# Minibinder variants against a bacterial N-acetyltransferase domain-containing protein

Target sequence: MHRLRAAETGDIEAMTDLLLRHGPNPWNHLPEEGVRAHLRAIADGEVRAVLAERDDRLLGFASFRRTEDFAHYQPQRADAPRAYICEAVVHPAAAGQGLGSALLEAVLAQLADEGIEDVYIDRHEENLASAGMMRKAGFVELETYADPARRPNGSGRSTVCHRNLSLQRRAVR

Starting binder sequence: MFGQDVEELFDLLGLTPEQRRRQREEASYFVAGLRRYPRRAERVAAMGDTLDGNRDRGHLALERRHFPKRLAKIRRRARRED

A model of the two together, with the target as the first chain:
């Protein structure tokens, strides 16, 4: 049985090891010092994450941050706070159990509690596993665009997806 | 500042006072994007092959693709309201 919780500074080392060991694949270019710098930003609150663990073993995480990007998709809400889900990884021993989508849903729940109405995430266009994970977490595809620096293989393109949380926040709780 | 930059865009596009009033909100978001882009592009170019730099490079390219689309929308709406 695993549990989900907010990442803390003490988790950075294990998260870095997991992402560097199991995050790289044909669909996602992850330069090592960039990964380390990204996750170090958890210590000052610039980057946040939800992680999954079992018996003190890290099984996966999803990192996220607030962003000013993507205003072109929400011109009537361009001043509203929004977020971007940065990196998600699941340990292979926990693969195929829906943990990726569960991590995304936990991030969305945290963001909804904070009043965020719009959340963005992207993936390699051809990464079908990520497409399924994002669809299960309620993301809708917006656009596919050239992104060769992050997507050196295949089409060289990313697909950006969006989740609107306004209806979810207004639902009776 | 954005008001002045928006008025310069309207001058370039030749909009009437009525068209300007109707389009200010949309144009303000477009102008804000144009003003932000050079500084972000400069910072990202200095970052090299890094996780944040590669991500921001992709997101800047995406934003840049939308500048002509946003400008065309402003022009189209101004013409429709004549």
């Amino acid at each position: 049985m695993h549990r989900l919780r907010a990442a803390e500074t003490g988790d950075i080392e294990a998260m870095t090891d997991l992402l560097l060991r199991h995050g790289p694949n044909p669909w996602n270019h992850l330069p090592e010092e960039g990964v380390r710098a990204h996750l170090r930003a958890i210590a000052d609150g610039e980057v946040r994450a939800v992680l999954a663990e079992r018996d003190d073993r890290l099984l996966g995480f999803a990192s996220f941050r607030r962003t000013e990007d993507f205003a072109h998709y929400q011109p009537q809400r361009a001043d509203a706070p929004r977020a971007y889900i940065c990196e998600a990884v699941v340990h292979p021993a926990a693969a195929g159990q829906g943990l990726g989508s569960a991590l995304l849903e936990a991030v969305l729940a945290q963001l909804a509690d904070e009043g965020i109405e719009d959340v963005y995430i992207d993936r390699h266009e051809e990464n079908l596993a990520s497409a399924g994970m994002m669809r299960k977490a309620g993301f809708v595809e917006l656009e596919t665009y050239a992104d060769p620096a992050r997507r050196p293989n295949g089409s060289g393109r990313s697909t950006v997806c969006h989740r609107n949380l306004s209806l979810q926040r207004r639902a009776v709780r | 500042m954005f008001g002045q930059d928006v008025e310069e865009l309207f001058d370039l596009l030749g909009l009437t006072p009525e068209q300007r009033r109707r389009q200010r909100e949309e144009a303000s978001y477009f102008v804000a994007g144009l003003r932000r882009y050079p500084r972000r592009a400069e910072r990202v170019a200095a970052m090299g092959d890094t996780l944040d730099g590669n991500r921001d490079r992709g997101h800047l390219a995406l934003e840049r693709r939308h500048f002509p689309k946003r400008l065309a929308k402003i022009r189209r709406r101004a013409r429709r309201e004549d």

All structures and outcomes described here were computed predictions, not laboratory measurements.

## H66Y

Binder H66, on helix 3, lay against target H72 and hydrogen-bonded to target E143. Replacing it with tyrosine was predicted to diminish binding sharply. The variant could not be placed reliably on the target. The longer ring may have been unable to reproduce histidine's hydrogen bond in the available space. The starting design remained the parent.

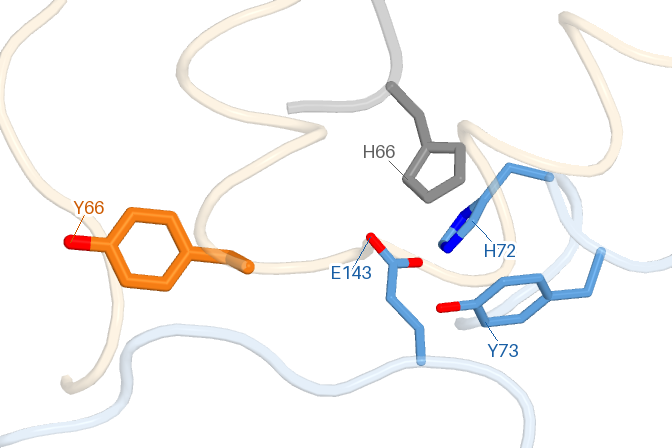
H66Y laid onto the parent's pose, with the old side chain in gray, the new one in orange and target H72, Y73 and E143 in blue. Here and below, any dashes link polar atoms that lie close in one sampled model; a bond that most other predictions lack is treated as absent in the text.

## F2Y

F2 sat in a loop at the binder's N-terminus and had no steady contact with the target. Tyrosine here was predicted to boost binding greatly, and the variant became the parent.

Y2 also stayed off the target, but contacts shifted elsewhere. Binder R36 gained a salt bridge to target D79, binder L51 traded target H38 for L30, and binder D52 settled against H38. Binder L62 and R65 lost touch with target E143. The effect was presumably indirect, and the contacts did not explain its size.

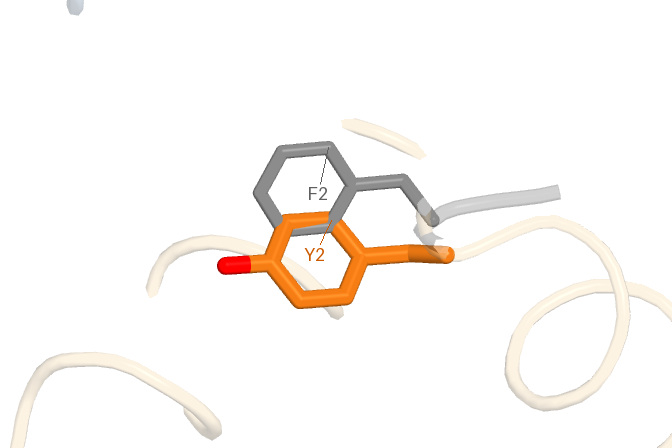
F2Y, with the old binder laid onto the new pose and no target residue near enough to draw.

## L62F

Binder L62, on helix 3, nestled against target Y73 and Y145. A large drop in predicted binding followed its mutation to phenylalanine, and no dependable pose emerged. The space beside the target's tyrosines probably suited leucine better than a larger, rigid ring.

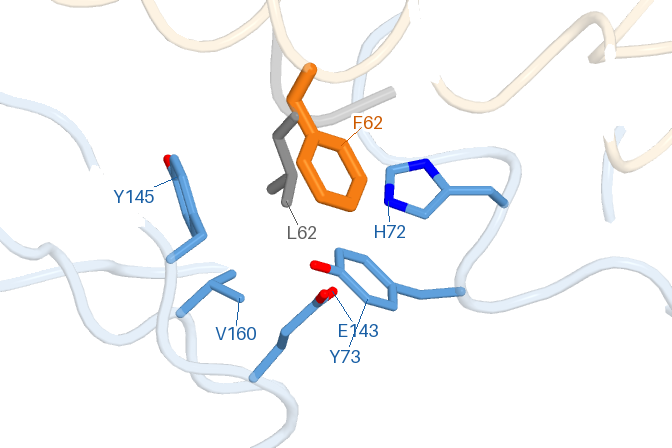
L62F among target H72, Y73, E143, Y145 and V160.

## E63Y and R70A

Binder E63 and R70 both leaned on target H72 from helix 3. Together, E63Y and R70A were predicted to diminish binding severely, leaving the binder's placement uncertain. Disturbed packing around H72 was a plausible cause, though either mutation could have been responsible.

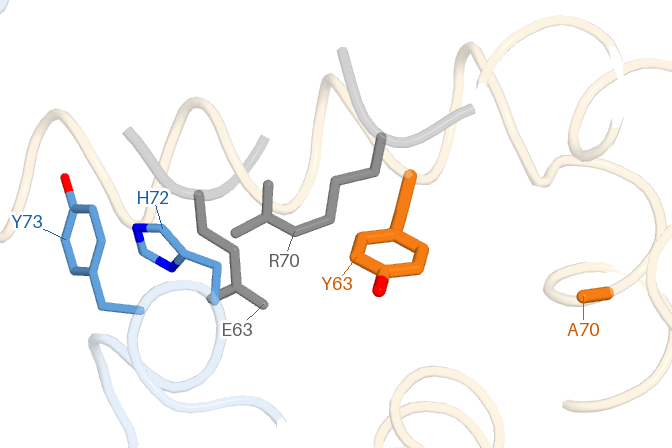
E63Y and R70A laid onto the parent's pose beside target H72 and Y73.

## H59F

On binder helix 3, H59 hydrogen-bonded to target D69 and D122 and rested against D69, F70 and Y84. Phenylalanine in its place was predicted to diminish binding greatly. No trustworthy pose resulted. Phenylalanine kept a flat ring but lacked histidine's nitrogens, which likely deprived the target's aspartates of a polar partner.

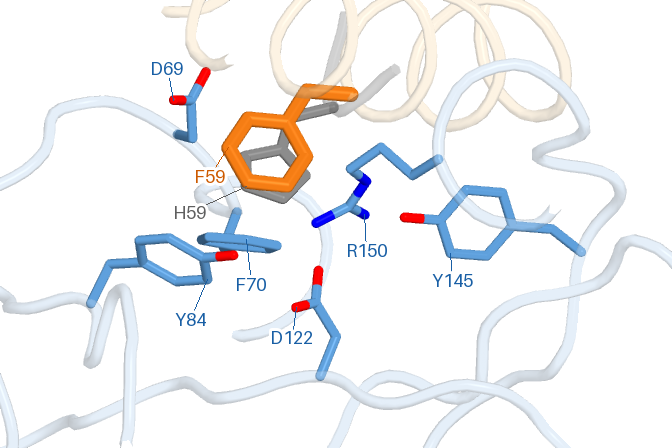
H59F surrounded by target D69, F70, Y84 and D122.

## E25F and R36E

Both mutations lay on binder helix 2, where E25 had no steady target contact and R36 formed a salt bridge with target D79. The pair was predicted to boost binding and was carried forward alongside F2Y.

F25 lay against target Q76 and D79, while E36 made no lasting contact. Binder E26 reached target P75, binder Y29 shifted from P75 to D79, and binder H59 lost its hydrogen bond to target D69. Broader packing along the target's P75–D79 loop may have outweighed the lost polar contacts, but neither mutation was tested alone.

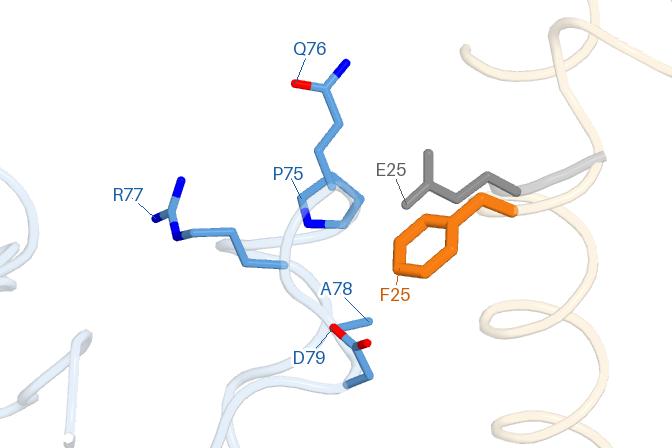
E25F beside target P75 through D79, with the old binder laid onto the new pose.

## Y29F and H59L

Binder Y29, on helix 2, touched target A78 and D79. Binder H59 sat against target D69, F70 and Y84 and still hydrogen-bonded to D122. Predicted binding fell steeply with Y29F and H59L, and the complex had no reliable arrangement. Both mutations removed hydrogen-bonding groups. Given the H59F result, losing the histidine was a likely contributor.

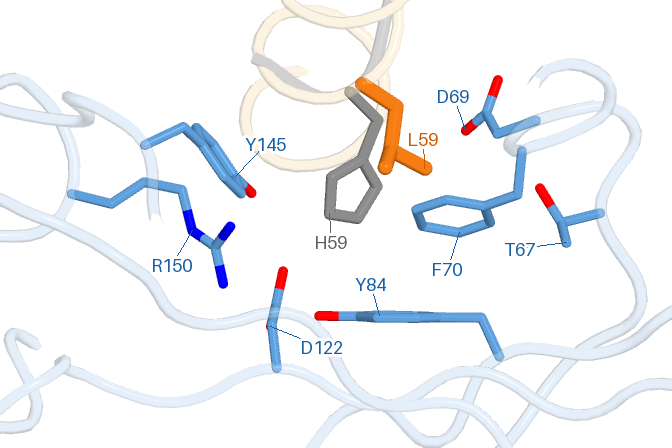
H59L laid onto the parent's pose near target D69, F70, Y84 and D122.

## L62I

This mutation swapped binder L62, which contacted target Y73 and Y145, for its isomer. It was predicted to diminish binding. I62 kept Y145 but touched target H72 in place of Y73. Taken with L62F, this suggested that the site depended on leucine's shape as well as its hydrophobicity, since isoleucine branches closer to the backbone.

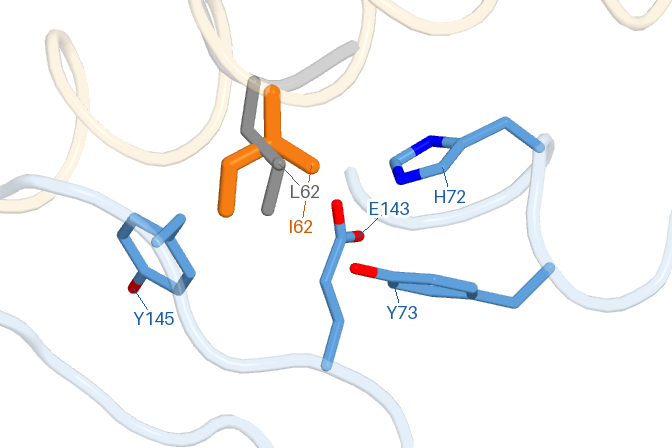
L62I beside target H72, Y73, E143 and Y145.

## L51Y and N54Q

Early in binder helix 3, L51 fitted against target L30, G34 and V35, while N54 only grazed target R150. The double mutation was predicted to diminish binding substantially.

Y51 kept target L30 and G34, lost V35, added P31 and hydrogen-bonded to E87. Q54 merely brushed target A149 and R150. On helix 2, binder F25 and Y29 lost target D79, and Y29 replaced binder E26 against target P75. The bulkier tyrosine may have shifted the binder at the expense of that loop, although N54Q could also have contributed.

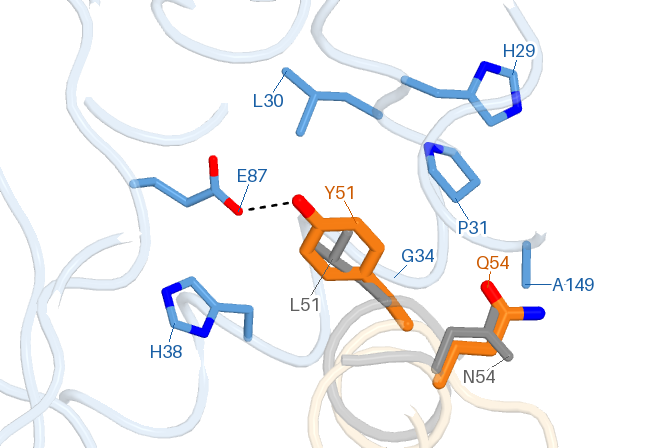
L51Y and N54Q with target L30, P31, G34, E87 and A149.

## E63R and H66T

Binder E63 touched target H72 and lay near the like-charged target D69. Binder H66 also touched H72 and hydrogen-bonded to target E143. Combining E63R with H66T greatly diminished predicted binding.

The binder adopted a different pose, with R63 skimming target E68 and T66 making no steady contact. Arginine might have seemed a better neighbor for D69, but any charge benefit was apparently outweighed by losing the contacts with H72 and E143.

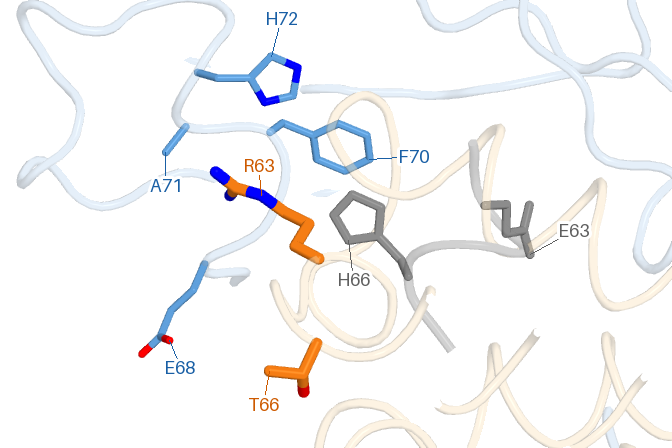
E63R and H66T near target E68, F70, A71 and H72, with the old binder laid onto the new pose.

## R40Q and H59F

Binder R40, on helix 2, formed salt bridges with target E68 and D69. Binder H59 bonded to target D122 amid D69, F70 and Y84. This variant was predicted to diminish binding.

Q40 lost steady contact with the target, while F59 preserved the packing without the hydrogen bond. Smaller rearrangements added packing elsewhere, but binder D52 lost a hydrogen bond to target H38 and binder E63 left target H72. Removing partners for the target's acidic residues probably accounted for the decline.

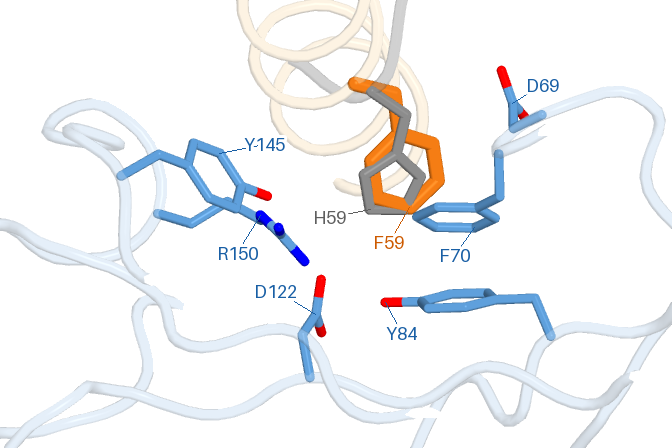
H59F with target D69, F70, Y84, D122, Y145 and R150.

## E26D and E63L

Binder E26 rested on target P75, and binder E63 lay against target H72, close to D69. Shortening the first and making the second hydrophobic was predicted to diminish binding heavily. No convincing pose was found, so the cause remained unclear. Once again, a variant that removed the like-charge pairing at position 63 did not displace the parent.

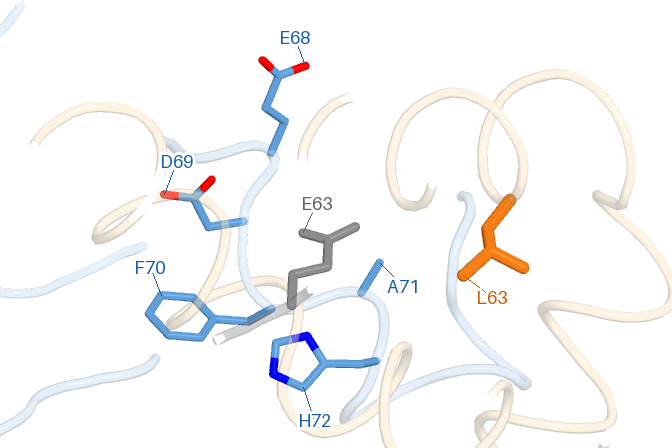
E63L laid onto the parent's pose beside target E68 through H72.

## F25E and K73R

Binder F25 contacted target Q76 and D79, and F25E restored the starting residue. K73, on binder helix 3, had no steady target contact. Together the mutations were predicted to boost binding, and this variant became the parent.

E25 only brushed Q76, but R73 lay against target P75 and hydrogen-bonded to Q76. Binder Y29 spread onto target Q76 and R77 and gained a hydrogen bond to D79. Arginine's reach and broad guanidinium group may have helped secure this loop, though its effect was not isolated. The aromatic ring at position 25 was evidently dispensable in this setting.

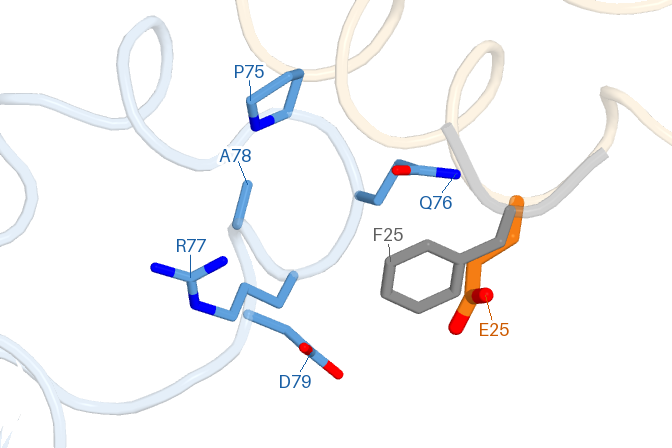
F25E alongside target P75, Q76, R77, A78 and D79.

## R65G

The binder's R65, on helix 3, made only glancing contact with target Y145 and A146. Glycine there was predicted to diminish binding drastically. The variant had no credible pose, which such light contacts did not explain. Glycine's flexibility may have destabilized the helix that carried binder L62 and H66.

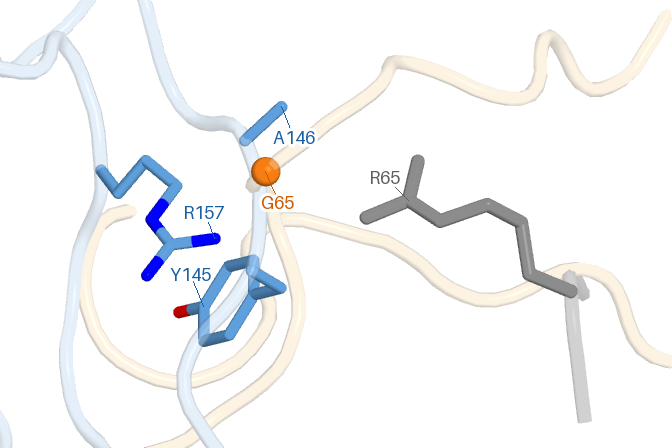
Binder R65G laid onto the parent's pose near target Y145, A146 and R157.

## R55W and D56Q

On binder helix 3, R55 lay along target Y84 and R150, near the like-charged target R65. Binder D56 formed a salt bridge with that same R65 and sat close to target D69. Predicted binding was much diminished by R55W and D56Q, and the binder's position became uncertain. Losing the salt bridge, accommodating a bulky indole, or both probably cost more than any relief from repulsion.

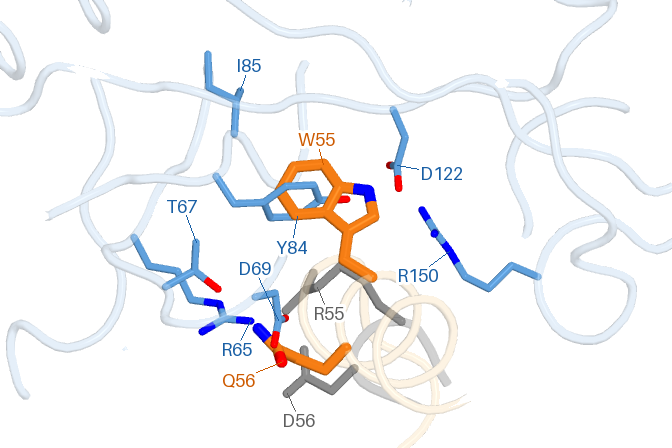
R55W and D56Q laid onto the parent's pose among target R65, D69, Y84 and R150.

## H59F and R73F

In this parent, binder H59 hydrogen-bonded to both target D69 and D122, while binder R73 engaged target P75 and Q76. Phenylalanine at both positions was predicted to diminish binding strongly.

F59 still sat against target D69, F70 and Y84 but lost the hydrogen bonds. F73 had no steady contact, and binder E26 and Y29 also let go of Q76. New contacts from binder D49 to target H29 and P31 did not compensate. The lost polar bonds and looser hold on the loop were the likely causes.

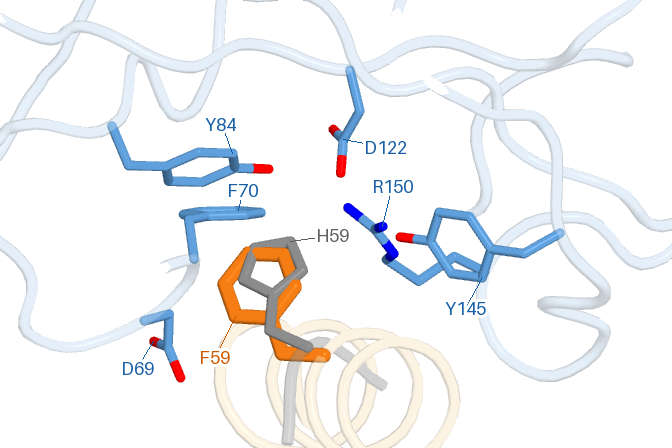
H59F next to target D69, F70, Y84 and D122.

## E63N

Binder E63, still against target H72 and near target D69, was mutated alone to the shorter, neutral asparagine. The change was predicted to diminish binding by a wide margin, and no reliable pose remained. As with the other replacements here, glutamate's fit against H72 may have mattered more than the nearby like charge. Asparagine's weaker helix propensity could have added to the loss.

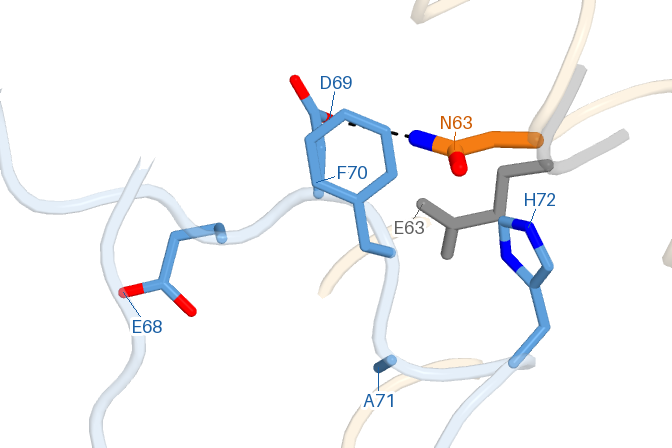
E63N beside target E68, D69, F70, A71 and H72.

## The final design: F2Y, R36E and K73R

The best design came from the F25E and K73R variant. It differed from the start by F2Y, R36E and K73R, which together were predicted to boost binding greatly, and its interface was modelled with confidence.

Final binder sequence: MYGQDVEELFDLLGLTPEQRRRQREEASYFVAGLREYPRRAERVAAMGDTLDGNRDRGHLALERRHFPKRLARIRRRARRED

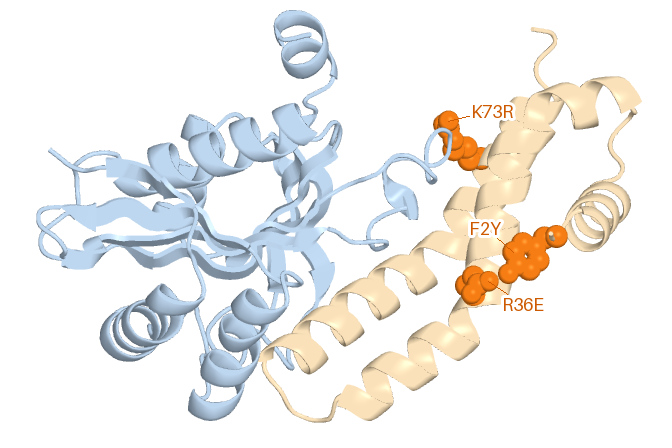
The final complex, with the target in pale blue, the binder in pale orange and the side chains that differ from the start as orange spheres.

The predictions favored an interface carried mainly by binder helix 3. Histidine suited position 59, where it could both pack against target F70 and Y84 and hydrogen-bond to D69 and D122, and position 66, beside target H72 and E143. Leucine suited position 62, against target Y73 and Y145, and apparently position 51, against target L30, G34 and V35. Binder E63 and R70 flanked target H72, while binder D52, R55 and D56 met target H38, Y84 and R65, respectively.

Around that core, the favored design held the target's P75–D79 loop with binder E26, Y29 and R73, all polar side chains with enough length to pack, and offered the positive binder R40 to target D69. Evidence for these came from paired mutations. Binder Y2 was favored in its own right, despite making no steady contact.

The predictions argued against nonpolar replacements for binder H59, larger aromatic rings at positions 62 and 66 (and possibly 51 and 55), isoleucine at 62 and glycine at 65. They also favored keeping binder E63, R55 and D56 despite their like-charged neighbors on the target, since every variant that replaced one of them was predicted to bind far more weakly.